The target is a DUF4168 domain-containing protein from Flavobacteriales.

Target sequence: MKKTIIFFFLTIPVFLFAQEPTKNQIKNAEKITNYVAEKHSLSKKDKKIFYDATLNQIVTNAAEIKKQGITDSEAKKVVYRKGYNNIKETLSKKFGNQKAVALLKSGNEARRQ

Starting minibinder sequence: SERQRRRMRRRVERLLRRFEEADLSDPEARQQLLREALELLDEIAVVEYIIQNVDPNAEDAIEFYEALAEILERIIRRLQAAQ

Folding the sequences together gives this model.
């Protein structure tokens, strides 16, 4: 019983991308990551973890909006709220909740640069 | 929304008053305040994330939430220094 649950948790890394990222999505993830990594003095390893999570969430949010044909701003907010919770969970597993929130808040700042 | 912003401001102000009145030598008081400050900061971060992806002209709203976040970040820093 317990071993089946553990197996499912260990398969998470194989779901990196639902579709290939576009050049603009990669450029955006790089901009955000460079800003956050500099501000928080992230190691090369931690910078890569943050980049992969960020790019995956950008791709996933865009894919969900396109798949459902969402054009309404309120419906988009639902997608982005779920996306935030997903990336926060991913980063929290590696960095702890407090640091995950701090990194994500700095990612918001990067988007305004 | 303006109502959402007013509600968040009131929550941050109440937390700030409790922080100012707290006995920071008491570890249970510190832990409760820290948990609440982190929860509010997380709520601000998710709202900013949503707004920035949906509403490109949200500068006033972002400025408002950033001012509240600064208060919370200072509280968190003070609580962690007291440990």
């Amino acid at each position: 019983m317990k071993k089946t649950i553990i197996f499912f948790f260990l398969t998470i890394p194989v779901f990196l991308f639902a579709q290939e990222p576009t050049k603009n999505q990669i450029k955006n993830a790089e901009k955000i990551t460079n800003y956050v990594a500099e501000k928080h003095s992230l190691s090369k390893k931690d910078k890569k973890i943050f980049y992969d999570a960020t790019l995956n969430q950008i791709v996933t949010n865009a894919a969900e909006i396109k798949k459902q044909g969402i054009t309404d701003s309120e419906a988009k907010k639902v997608v982005y709220r779920k996306g935030y919770n997903n990336i926060k969970e991913t980063l929290s597993k590696k960095f702890g909740n407090q640091k995950a929130v701090a990194l994500l808040k700095s990612g918001n700042e990067a988007r305004r640069q | 929304s303006e109502r959402q912003r007013r509600r968040m401001r009131r929550r941050v102000e109440r937390l700030l008053r409790r922080f100012e009145e707290a006995d920071l030598s008491d570890p249970e008081a510190r832990q409760q305040l820290l948990r609440e400050a982190l929860e509010l900061l997380d709520e601000i971060a998710v709202v900013e994330y949503i707004i920035q992806n949906v509403d490109p002209n949200a500068e006033d709203a972002i400025e408002f939430y950033e001012a509240l976040a600064e208060i919370l970040e200072r509280i968190i820093r003070r609580l962690q220094a007291a440990q």

All structures and outcomes here come from computed predictions, not from measurements of binding.

## Mutant 1

What does V46Q, in the binder's second helix, do to the starting design?

It is expected to help. Valine lies against target R81 and Y84; glutamine keeps the Y84 contact, leaves R81 and hydrogen-bonds to target N85. This site probably rewards a polar group that can pair with N85. The mutant becomes the parent sequence.

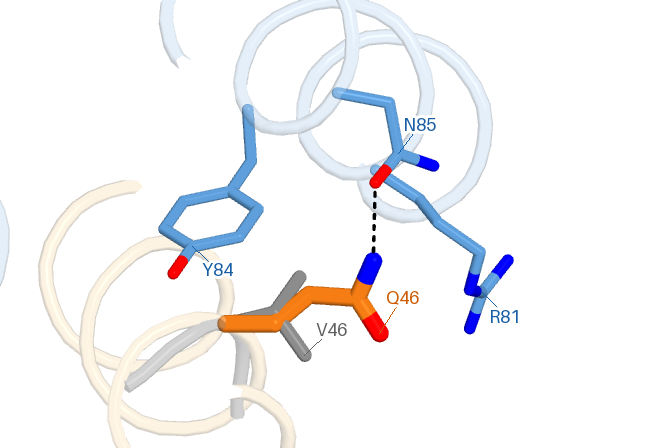
V46Q beside target R81, Y84 and N85, with the old side chain gray, the new one orange and target residues blue. The close-ups each come from a single predicted structure, whose polar contacts are dashed; a bond that most other predictions lack is treated as absent in the text.

## Mutant 2

How does A45Q+E63D compare with the new parent sequence?

Predicted affinity rises. Q45 keeps alanine's contacts with target Y84, K105 and N108, and its amide adds a hydrogen bond to N108. In the third helix, E63 has no steady partner, whereas D63 forms a salt bridge with target R112. These gains may outweigh lost polar contacts at binder E48 and Q52, though neither substitution can be credited alone. Both join Q46 in the parent sequence.

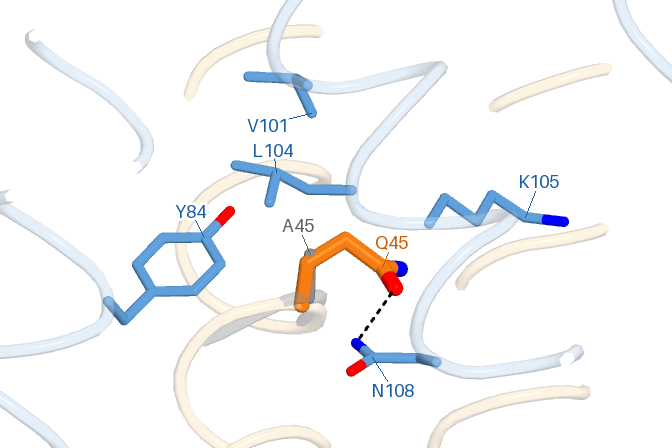
A45Q with target Y84, K105 and N108.

## Mutant 3

What follows from L38I+Y49W, both in the second helix?

The pair is predicted to be tolerated, with no clear gain, so the parent sequence stays. I38 touches target Q98 as leucine does. Tryptophan preserves tyrosine's packing against target Y80, Y84 and R111, reaches Q57 and I87, and trades a hydrogen bond with N61 for one with the Y80 backbone. Either large ring seems to fit.

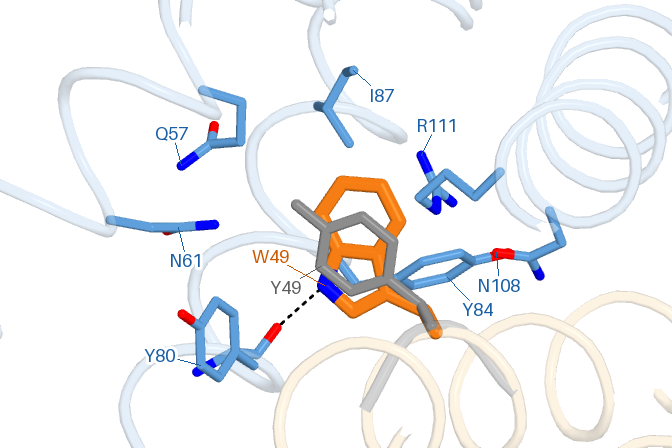
Y49W among target Q57, N61, Y80, Y84, I87 and R111.

## Mutant 4

What happens when E66Q removes a charge from the third helix?

Predicted affinity is about the same, and E66 is kept. Its salt bridge with target R112 becomes a hydrogen bond. A neutral partner apparently suffices, perhaps because binder D63 still offers R112 a negative charge.

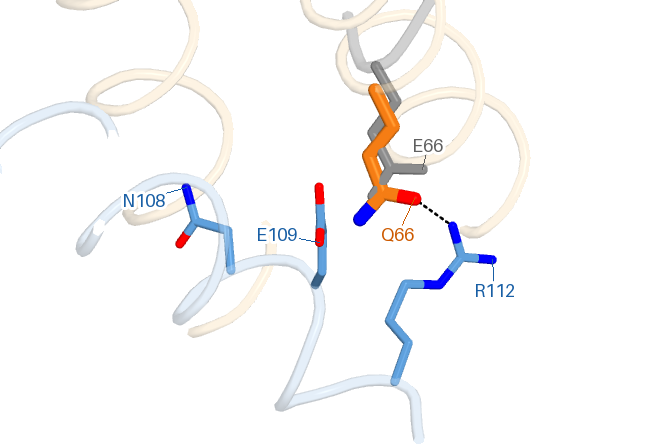
E66Q near target N108, E109 and R112.

## Mutant 5

How does the binder fare with Y49H+I50Q?

Predicted affinity falls sharply, and the mutant is dropped. Histidine retains target Y84 and hydrogen-bonds to N108, but loses tyrosine's contacts with N61, Y80 and R111. Q50 keeps isoleucine's contacts with target K77 and R81 but also leaves Y80. Uncovering that aromatic ring is a plausible cost, shared in unknown proportions between the substitutions.

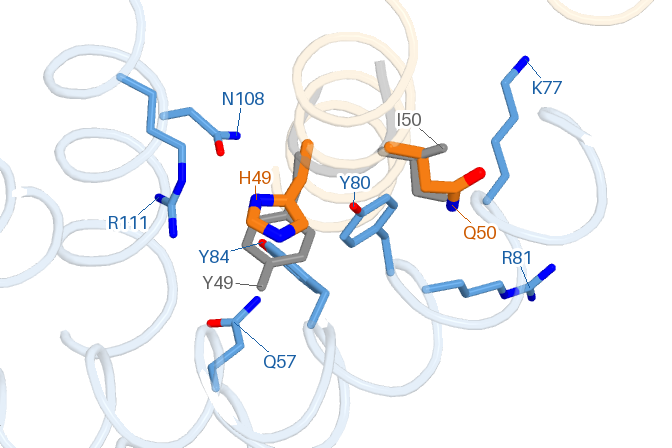
Y49H+I50Q facing target K77, Y80, R81, Y84, N108 and R111.

## Mutant 6

What is the effect of D42E+Q52L in the second helix?

The pair is predicted to be highly damaging and is not kept. Glutamate preserves the salt bridge with target K88 but loses aspartate's hydrogen bonding to Y84 and contact with V101, suggesting that length matters alongside charge. Leucine still lies against target N108 and R111 and adds R112, but cannot make glutamine's hydrogen bond to the N108 backbone. Either loss could contribute.

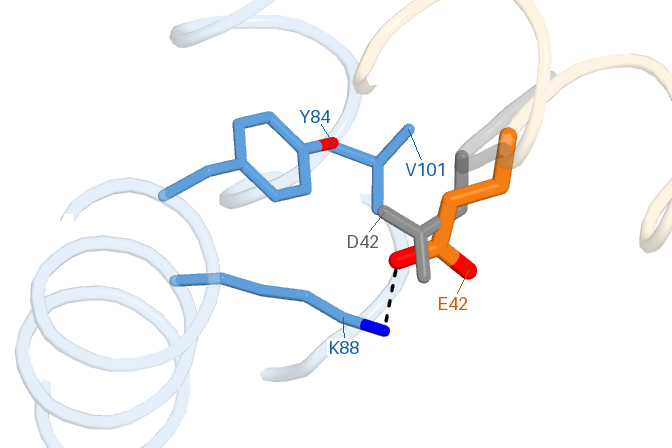
D42E beside target Y84, K88 and V101.

## Mutant 7

How does Q46I compare with the parent sequence?

Predicted affinity is much lower, so Q46 stays. Isoleucine touches target R81 and Y84, as glutamine does in the parent sequence, but cannot hydrogen-bond to N85. Binder D63 also loses its salt bridge. Together with the original valine, this suggests that hydrophobic packing is a poor replacement for an amide here.

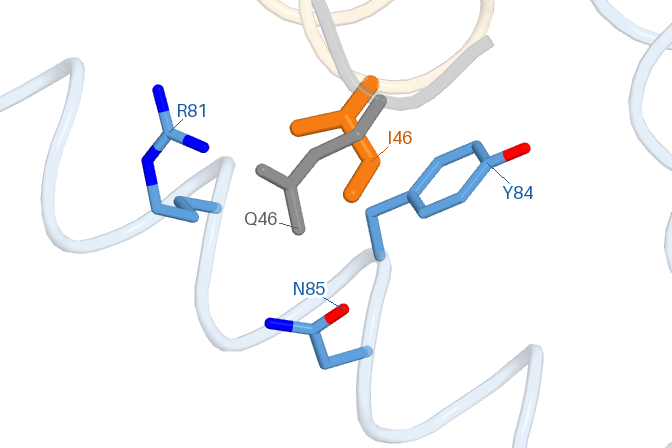
Q46I with target R81, Y84 and N85.

## Mutant 8

What does L41F+Q45R do, one helical turn apart?

It is expected to hurt considerably, leaving the parent sequence unchanged. F41 contacts target V101, as leucine does. R45 still lies against target Y84 and K105, but loses glutamine's side-chain hydrogen bond to N108 and brings positive charge close to K105. Repulsion is a reasonable suspect, although this mutant alone cannot separate the substitutions.

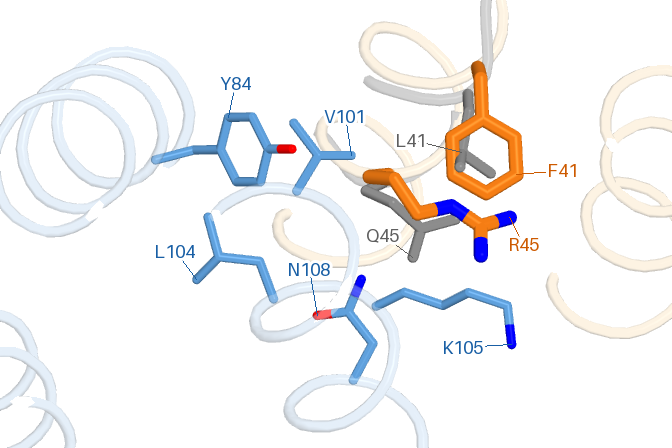
L41F+Q45R near target Y84, V101, K105 and N108.

## Mutant 9

Where does E48L+N53Q leave the design?

The predicted effect is neutral, and neither substitution is adopted. E48 only grazes target N108, while leucine settles against it. Q53 rests on target Y80 just as asparagine does. Neither original side chain makes a steady polar contact in the parent sequence, which may explain the latitude.

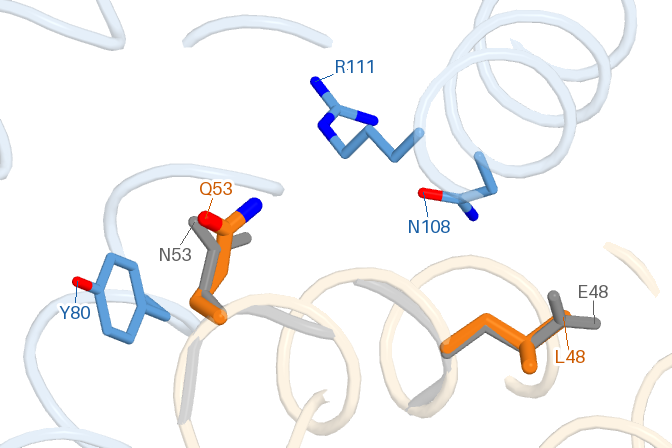
E48L+N53Q with target Y80, N108 and R111.

## Mutant 10

What comes of placing aromatic rings in the second helix with Q45W+I50Y?

The predicted effect is strongly negative, so the parent sequence stands. W45 keeps target Y84 and K105 but lacks glutamine's side-chain bond to N108. Y50 retains target K77 and Y80, exchanges R81 for K76 and hydrogen-bonds to the S73 backbone. Binder L38 and L41 lose their contacts, so the added bulk of one or both rings may unseat the helix.

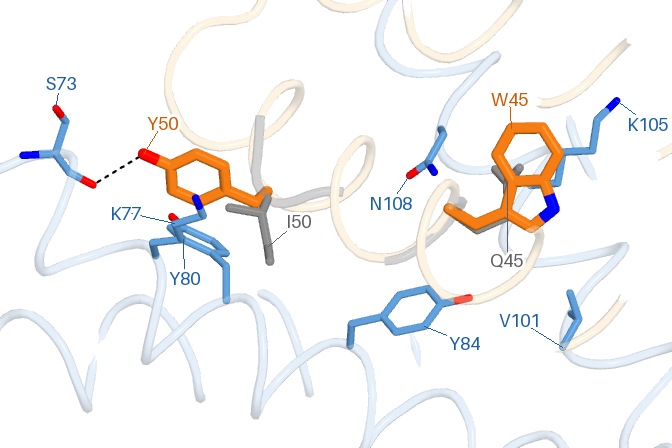
Q45W+I50Y along target S73, K77, Y80, Y84, K105 and N108.

## Mutant 11

How does A69E, in the third helix, affect predicted affinity?

Predicted affinity falls steeply, and alanine stays. A69 scarcely reaches target K105; glutamate presses against it without forming a salt bridge, and binder Q45 loses its side-chain bond to N108. Crowding is possible, but the contacts do not explain so large a drop.

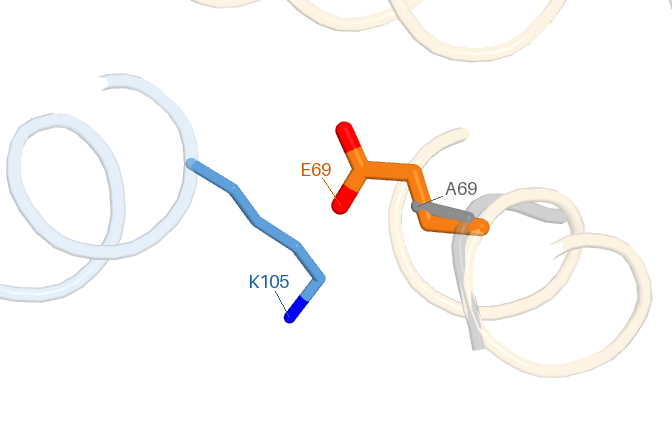
A69E next to target K105.

## Mutant 12

What is the outcome of D42L+V54F?

The pair is expected to hurt badly and is discarded. Leucine still touches target K88 but gives up the salt bridge, the hydrogen bonding to Y84 and the V101 contact. F54 keeps valine's contacts with target K76, K77 and Y80 but loses S73. Removing aspartate's polar interactions is the likelier cause, though phenylalanine may contribute.

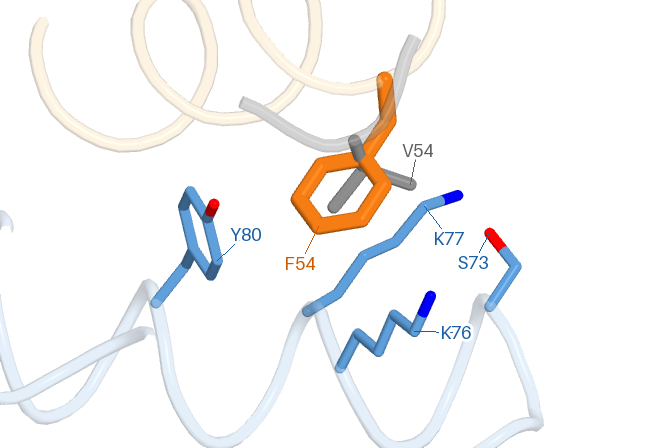
V54F against target S73, K76, K77 and Y80.

## Mutant 13

How does Q52Y perform on its own?

Predicted affinity is lower, so Q52 remains. Tyrosine keeps the contacts with target N108 and R111 and adds R112, but forfeits the hydrogen bond to the N108 backbone. As with leucine at this position, broader packing does not seem to replace that bond.

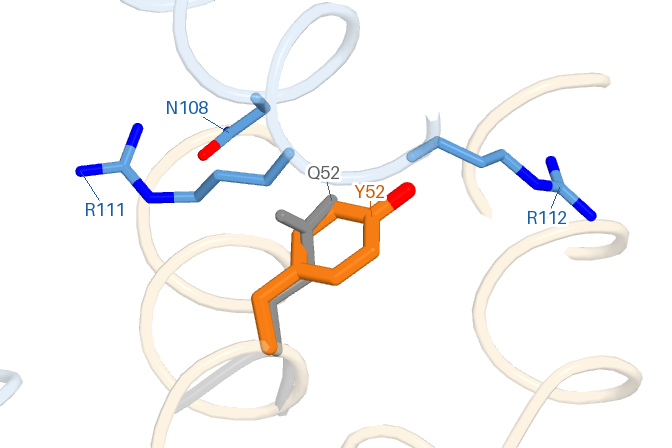
Q52Y beside target N108, R111 and R112.

## Mutant 14

What changes with Y49S?

The substitution is predicted to be severely damaging and is not kept. Serine only brushes target Y84, N108 and R111, losing tyrosine's packing, including against Y80, and its hydrogen bond to N61. Since the tryptophan mutant is tolerated without that bond, the missing aromatic bulk is probably the main cost.

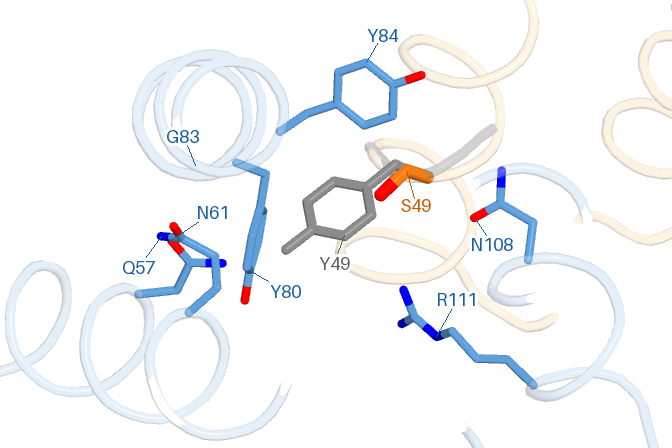
Y49S among target N61, Y80, Y84, N108 and R111.

## Mutant 15

What results from shortening side chains with Q46N+I50V?

Predicted affinity barely moves, and the parent sequence is retained. Asparagine loses target R81 but preserves the Y84 contact and the N85 hydrogen bond, supporting the value of an amide here. Valine covers target K77, Y80 and R81 as isoleucine does. Binder Q45 trades its side-chain bond to N108 for bonds to Y84 and the V101 backbone, so that bond appears replaceable.

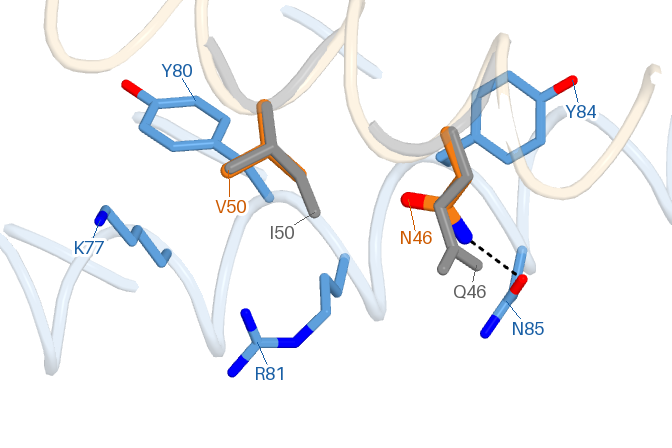
Q46N+I50V facing target K77, Y80, R81, Y84 and N85.

## Mutant 16

What does L41F do by itself?

It is predicted to be tolerated but brings no clear advantage, so L41 stays. Phenylalanine keeps leucine's contact with target V101 and also reaches K105. This points to Q45R as the main source of the predicted damage in L41F+Q45R.

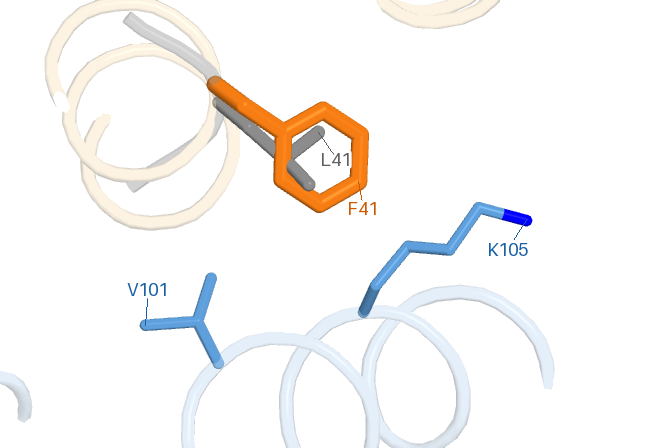
L41F with target V101 and K105.

## What the target favors

The best design overall is mutant 2, which carries A45Q+V46Q+E63D relative to the start and has a confidently predicted interface.

Final sequence: SERQRRRMRRRVERLLRRFEEADLSDPEARQQLLREALELLDEIQQVEYIIQNVDPNAEDAIDFYEALAEILERIIRRLQAAQ

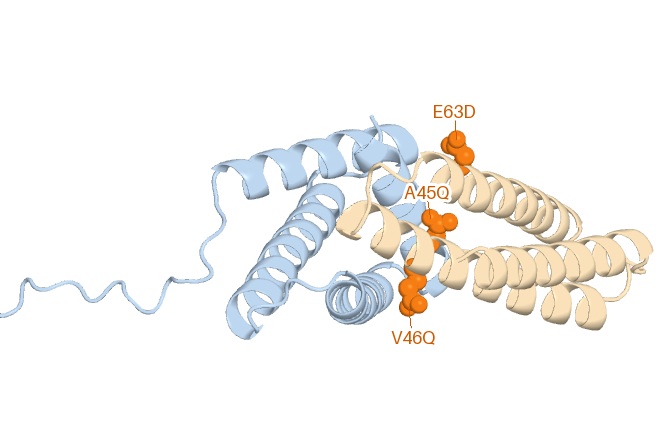
The final complex, with the target pale blue, the binder pale orange and side chains that differ from the start as orange spheres.

The predictions favor a second helix that combines aromatic packing with well-placed polar groups. Binder position 49 suits tyrosine or tryptophan against target Y80, Y84 and R111, with isoleucine or valine beside it at 50. Position 46 suits an amide that reaches target N85, and position 52 a glutamine bonded to the N108 backbone. Mutants with paired substitutions also support a short acid at 42 for target Y84 and K88, glutamine at 45, and aspartate at 63 for target R112.

Binder positions 38, 41, 48, 53 and 66 accept the replacements tried with little predicted change. The predictions argue against serine at 49, branched hydrophobic residues at 46, tyrosine at 52, glutamate at 69 and, most likely, arginine at 45 beside target K105.